Mutating a minibinder against a putative Se/S carrier protein

The target is a putative Se/S carrier protein-like domain-containing protein from Syntrophomonadaceae.

Target sequence, possibly one domain of the protein: MDKSLFRTNDYCLFTFGSTSHALKAEAHLKRIGANFITIPTLREISASCGLSIKMYCDNREAYYCSIKENNILVDGVYHVTKRGNKLELQKIEGK

Starting minibinder sequence: GKTVEDVVDEELDKLEKAGPNPGEPVHHWFFAKALLYPDEFGNFSDKTVEREVRKFARIQGVPATKELIESVISFMRRVRRAVNQ

Predicted starting complex, target first:
Amino acid sequence: MDKSLFRTNDYCLFTFGSTSHALKAEAHLKRIGANFITIPTLREISASCGLSIKMYCDNREAYYCSIKENNILVDGVYHVTKRGNKLELQKIEGK
Amino acid sequence: GKTVEDVVDEELDKLEKAGPNPGEPVHHWFFAKALLYPDEFGNFSDKTVEREVRKFARIQGVPATKELIESVISFMRRVRRAVNQ
Repeated sequence: MDKSLFRTNDYCLFTFGSTSHALKAEAHLKRIGANFITIPTLREISASCGLSIKMYCDNREAYYCSIKENNILVDGVYHVTKRGNKLELQKIEGK
Repeated sequence: GKTVEDVVDEELDKLEKAGPNPGEPVHHWFFAKALLYPDEFGNFSDKTVEREVRKFARIQGVPATKELIESVISFMRRVRRAVNQ
């Protein structure tokens, strides 16, 4: 677990359509030794599941591909930047 | 006075020094909530915190021990104090 991942103001998120997929993703990422945190889904994001996966964006593509290969559905991928008290969201990939 | 960020950093240091802890995912969840929505958390009662700990521990498959619940309540009281200073 990387303490700096908690504090970073520049990161990527996976969101999920169900808790089942979020938990499968979490278990899978743990198995492969991924550097991630499970966090509450940001209020700015409309999603069915309140669990999201936070990671450094450099790892985004590798983690996404690994999850997809294991038939785990990711609902959305977001780049999040915090500037002062404002969060900026950019949806990186619609699919 | 300490910021919410300072409180979380201190709590993370305590967990690291204590070593492996099966309740760690529950701690991390509440640390993340405090960093994201500190003002909202200042209004959570201890009873509400306990209910949320039991709920999330169940989701994660982690035992909701008395020690875990009390530890998270203690953390959230620190967050509340930091927010209200």

All structures and binding effects here are computed, not measured, and may be mistaken.

The first mutant is D9P/L35K/E40L. In the starting binder, D9 touches target K3 and forms a salt bridge with target R7, L35 rests on target F6, and E40 pairs with target R43. The result is a large predicted loss, with no reliable bound structure. Any of the three could be responsible: two salt-bridging acids disappear, a proline enters the first helix, and a charge lands beside an aromatic ring. The starting design stays.

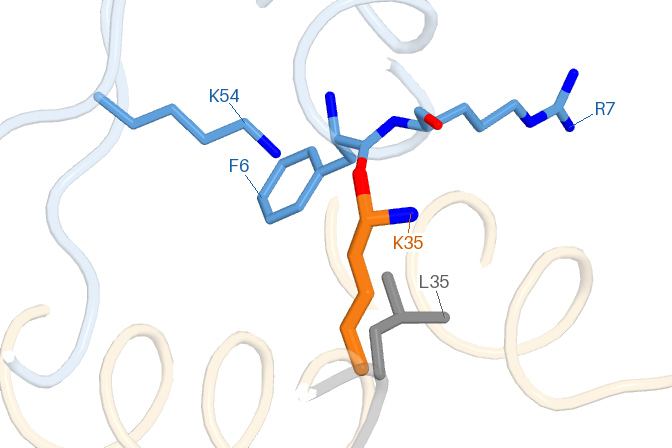
L35K near target F6, R7 and K54, with the old side chain in gray, the new one in orange and target residues in blue. Dashes in these pictures mark polar contacts in a single prediction; a bond that most other predictions lack is treated as absent in the text.

K33P/E40R changes the lysine lying against target P40 and the glutamate paired with target R43. This too brings a large predicted loss, and the binder cannot be placed with confidence. Proline probably disturbs the second helix, while an arginine at position 40 may repel target R43.

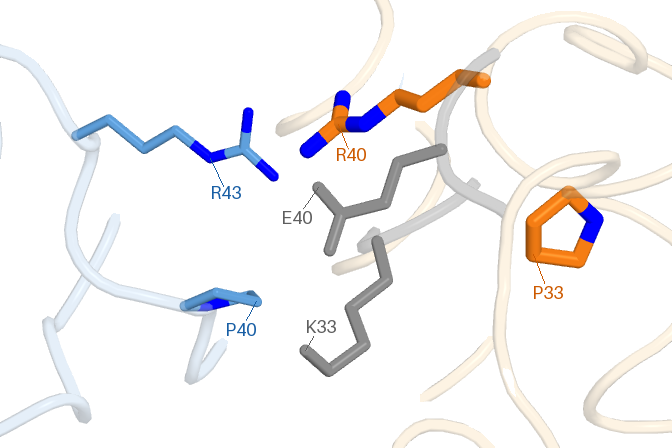
E40R and K33P overlaid on the earlier pose, with target P40 and R43.

Next comes A32L/K33Y/Y37F. Binder A32 touches target I39, K33 touches target P40, and Y37 lies against target R43 while hydrogen bonding to its backbone. The predicted loss is large, and no dependable complex emerges. Leucine may be too bulky for the alanine's place, and phenylalanine lacks tyrosine's hydrogen-bonding hydroxyl, but this mutant cannot separate the effects.

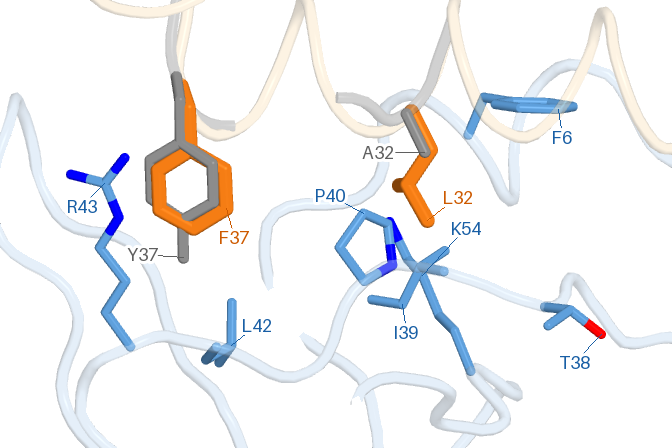
Y37F and A32L overlaid on the earlier pose, near target I39, P40, L42 and R43.

L35I/Y37H alters the leucine on target F6 and the tyrosine that holds the backbone of target R43. A large predicted loss follows. I35 still touches target F6 and H37 still touches target R43, but the backbone hydrogen bond is gone, perhaps because histidine is too short to reach. That is a plausible cause, although the branched isoleucine may also suit the helix less well.

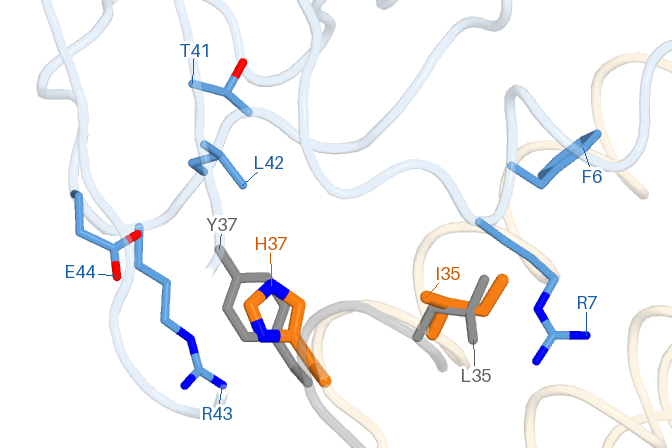
Y37H and L35I with target F6, R7 and the loop from T41 to E44.

K33Y now appears alone, replacing the lysine against target P40. It gives a predicted gain and becomes the best design so far. Y33 keeps the contact with target P40 and adds a hydrogen bond to target R43. The benefit may come from that bond, from better packing, or from removing a positive charge near the arginine. It also suggests that the earlier triple mutant suffered from A32L, Y37F or the combination.

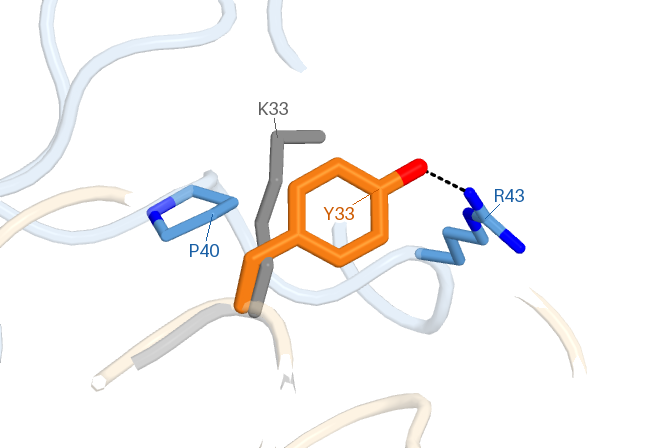
K33Y beside target P40 and R43.

With Y33 carried forward, L12E/W29Y changes two hydrophobic residues. L12 touches target M1, K3 and F6, and W29 spreads over target T38, I39, P40 and L51. The pair produces a large predicted loss. E12 retains only target K3, and Y29 no longer reaches target T38. A charged glutamate is probably a poor neighbor for methionine and phenylalanine, and the smaller, more polar ring at 29 may add to the cost.

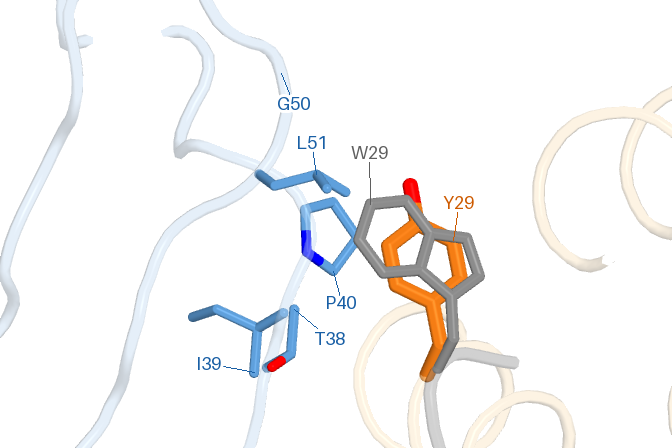
W29Y among target T38, I39, P40, G50 and L51.

In E5Q/Y37I, the outgoing glutamate touches target R7, and the outgoing tyrosine bonds to the backbone of target R43. Again the predicted loss is large, leaving no trustworthy structure to inspect. Isoleucine's side chain cannot make that hydrogen bond. Three different replacements of Y37 have now accompanied large losses, which points to the tyrosine, though none was made alone.

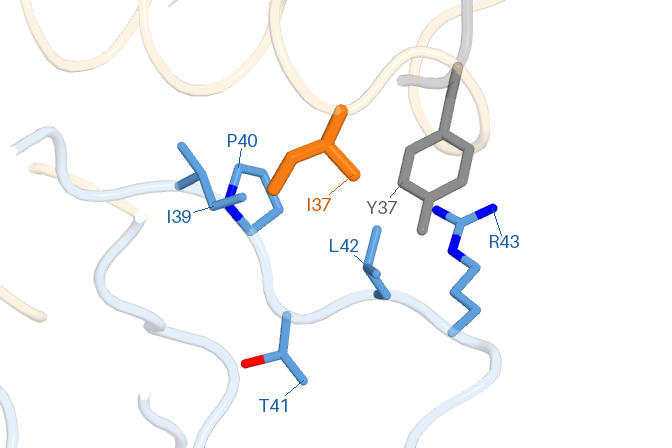
Y37I overlaid on the earlier pose, with target I39 through R43.

D9N/L12K replaces the aspartate that touches target K3 and pairs with target R7, along with the leucine against target M1, K3 and F6. The mutant shows a large predicted loss and has no clear position on the target. Removing an acid and adding a base probably makes this helix a poor match for the positive charges of target K3 and R7.

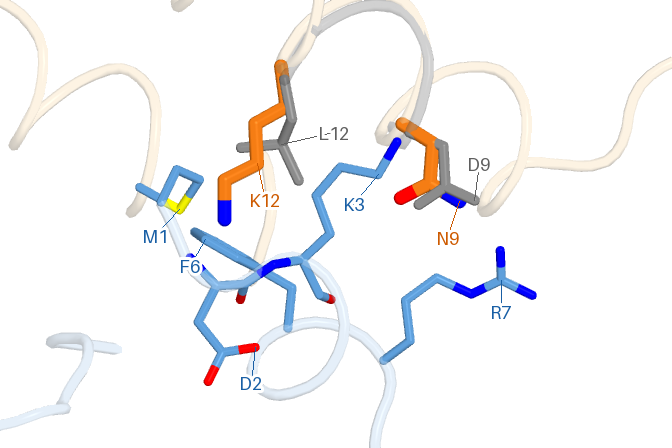
L12K and D9N overlaid on the earlier pose, near target M1, K3, F6 and R7.

D13G/L35F changes the aspartate salt-bridged to target K3 and the leucine on target F6. The outcome is a predicted loss, though a milder one. G13 hardly reaches target K3, while F35 touches target F6 and R7. Binder V8 also gains a contact with target F6 as binder H28 loses one. The missing salt bridge and glycine's tendency to loosen helices could explain the result, as could the rearrangement around the larger ring.

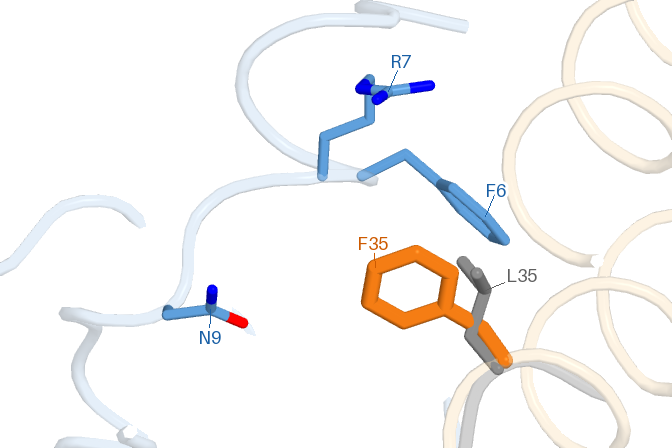
L35F with target F6, R7 and N9.

W29F/Y33V shrinks the tryptophan covering target T38, I39, P40 and L51 and the tyrosine that meets target P40 and R43. Predicted binding is about unchanged, so the best design so far keeps W29 and Y33. F29 reaches the same target residues as tryptophan, and V33 stays on target P40 without the hydrogen bond to R43. Unless the two mutations offset each other, that bond seems dispensable, and K33Y may have helped mainly by putting an uncharged packing group in place of lysine.

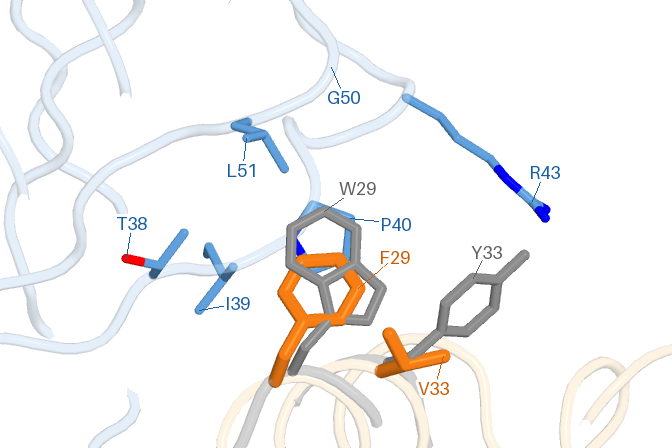
W29F and Y33V near target T38, I39, P40, R43 and L51.

D9Q/F31Y/A32D involves the acid paired with target R7, the phenylalanine on target F6 and the alanine on target I39. Together they cause a large predicted loss, with no convincing bound arrangement. Pressing an aspartate against hydrophobic I39 is likely to be costly, but removing the charge at 9 and adding a hydroxyl at 31 may matter too.

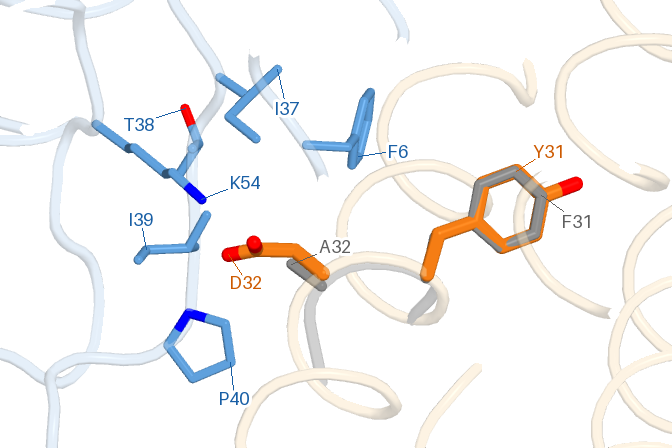
A32D and F31Y overlaid on the earlier pose, near target F6, T38, I39 and P40.

H27L/F44M changes two binder residues with no consistent target contact, one in the second helix and one in a loop. A predicted gain results, and both mutations join the best design so far. Neither L27 nor M44 makes a steady contact either, so the interface does not explain the improvement. An effect on the binder's own fold is possible.

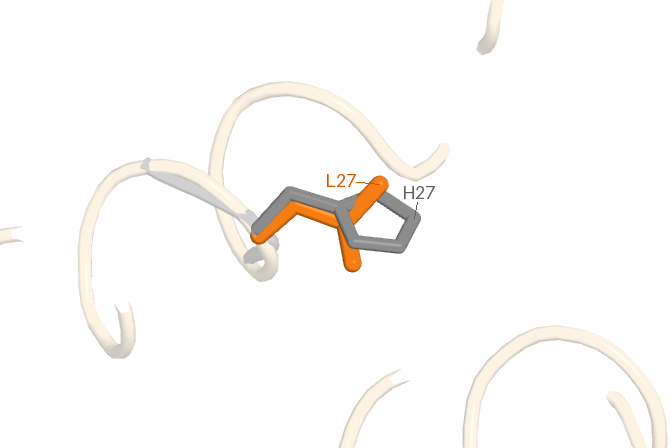
H27L, with no target residue close enough to be drawn.

The next mutant is H28S/Q60R/M76R. H28 touches target M1 and F6, Q60 hydrogen bonds to target E26, and M76 has no lasting contact with the target. This is a predicted gain, and all three are carried forward. R60 forms a salt bridge with target E26 and lies against target L23, although it also comes near the positive target K30. S28 only grazes the histidine's former partners, and R76 makes no steady contact. Elsewhere, binder D9 and E24 pick up contacts with target K3 and M1, respectively, while binder I59 leaves target L23. The new salt bridge is an appealing explanation, but its share cannot be isolated.

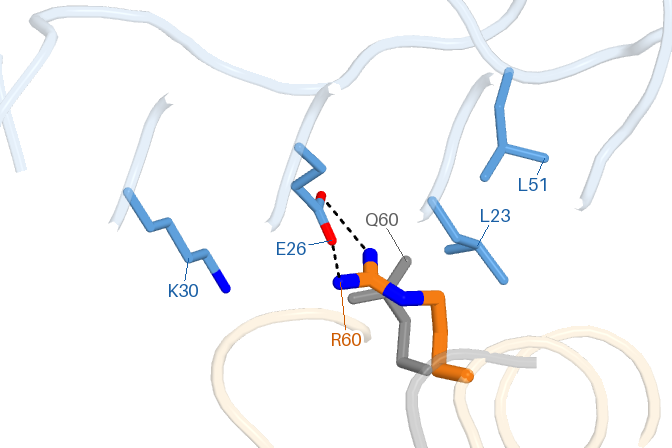
Q60R with target L23, E26, K30 and L51.

D13E lengthens the acid that pairs with target K3. The prediction is essentially level, and D13 stays. E13 preserves the salt bridge and adds some packing against the same lysine, suggesting that charge matters more here than exact length.

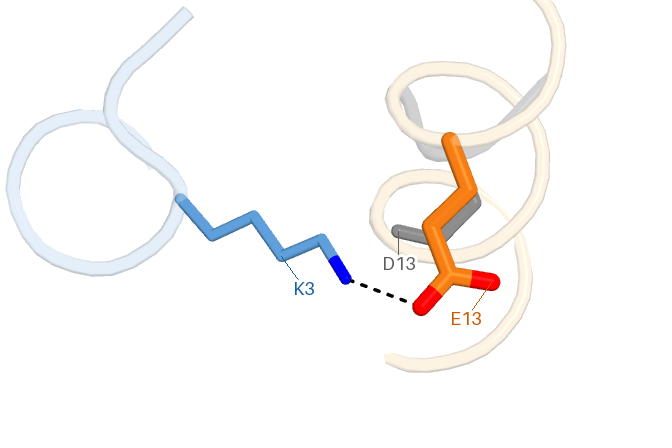
D13E beside target K3.

D9Q/F31Y/A32V returns to the aspartate against target K3 and R7, the ring on target F6 and the alanine on target I39. It comes out as a large predicted loss. Q9 loses the salt bridge and only brushes its partners, and both Y31 and binder L35 lose steady contact with target F6. V32 touches target F6, I39 and P40, binder S28 reaches target F6, and binder E16 pairs with target K3. These new contacts apparently fail to make up for the lost salt bridge and the disturbed packing around F6.

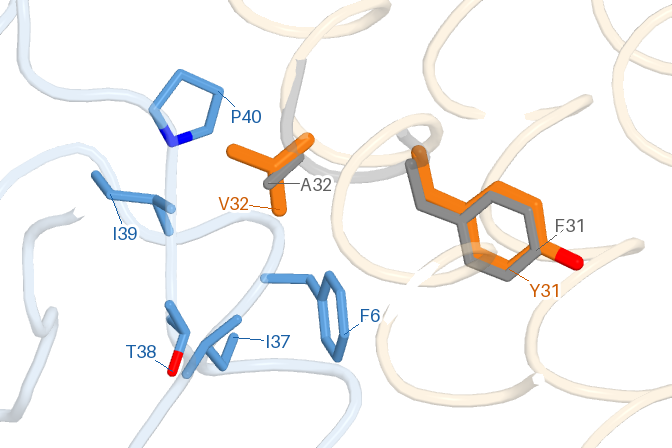
A32V and F31Y with target F6 and I37 through P40.

Y33L/L36F/F56W changes the tyrosine at target P40 and R43, the leucine on target P40 and L42, and the phenylalanine on target L51. Here too there is a large predicted loss. L33 keeps target P40 but lacks the hydrogen bond, F36 leaves P40 to touch target Y11 and I39 as well as L42, and W56 stays on target L51. Binder D9 also loses target K3, and binder R60 loses target L23. Since valine was tolerated at 33 alongside W29F, the added bulk at 36 or 56 is the likelier cause.

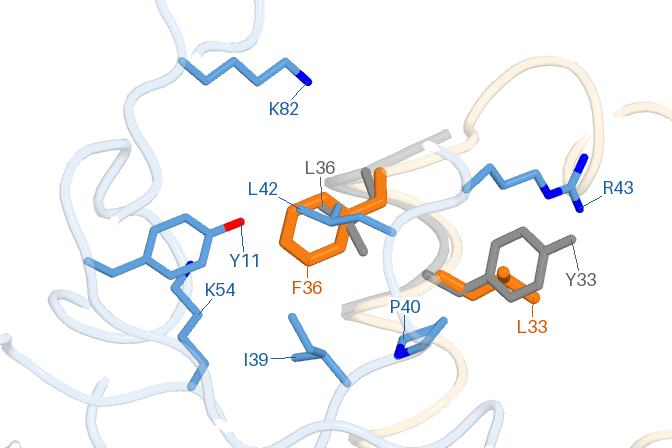
L36F and Y33L near target Y11, I39, P40, L42 and R43.

E24D shortens the glutamate that rests against target M1. It makes little predicted difference, and E24 is retained. D24 scarcely reaches the methionine, binder S28 now touches it, and binder R60 slips off target L23. The contact from position 24 seems to be minor or easily replaced.

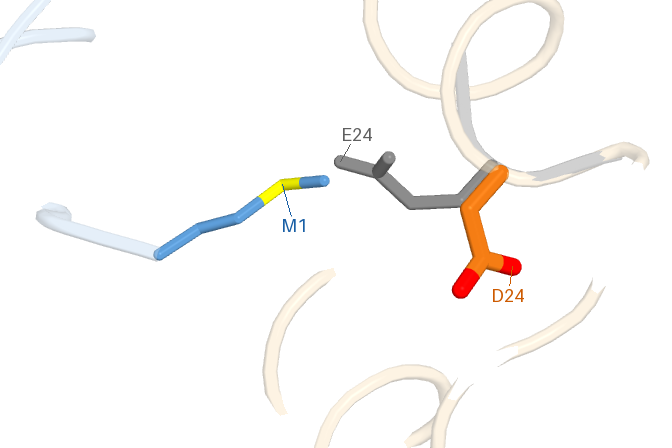
E24D beside target M1.

The best design overall is the one reached with H28S/Q60R/M76R. In full it carries H27L/H28S/K33Y/F44M/Q60R/M76R, a large predicted gain over the start, and its interface is modelled with confidence.

Final sequence: GKTVEDVVDEELDKLEKAGPNPGEPVLSWFFAYALLYPDEFGNMSDKTVEREVRKFARIRGVPATKELIESVISFRRRVRRAVNQ

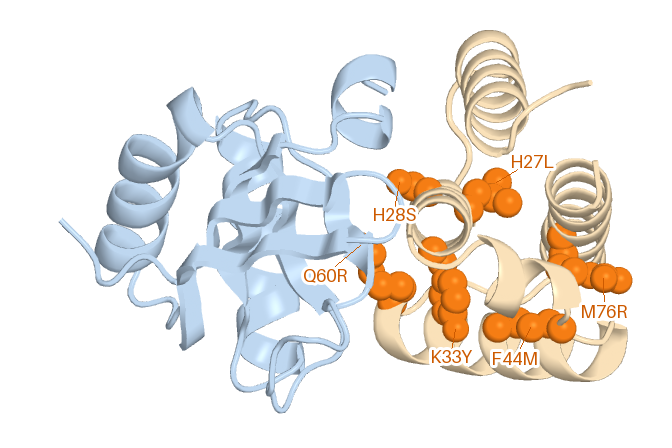
The whole final complex, with the target in pale blue, the binder in pale orange and the side chains that differ from the start as orange spheres.

For this target, the predictions favor a hydrophobic center with charged partners around it. Binder L12, F31 and L35 gather around target F6, while W29, A32, L36 and F56 cover the surface formed by target T38, I39, P40, L42 and L51. Position 29 suits a nonpolar aromatic, tryptophan or apparently phenylalanine, and position 32 seems best kept small. At 33, tyrosine is favored over lysine, the only gain traced to a single mutation, and valine appears to serve as well.

Around that center, the predictions favor acids at binder positions 9, 13 and 40, facing target R7, K3 and R43, with either aspartate or glutamate at 13. They also favor a tyrosine at 37 to bond with the backbone of target R43. An arginine at 60 opposite target E26 belongs to a favorable combination, as do L27 and M44, which make no steady target contact.

The changes to avoid are inferred from combined mutations, so each is less certain. Predicted losses accompany proline or glycine in the contact helices, charges at 12, 32 or 35, tyrosine at 31, extra bulk at 32, 36 or 56, and removal of Y37 or the salt-bridging acids.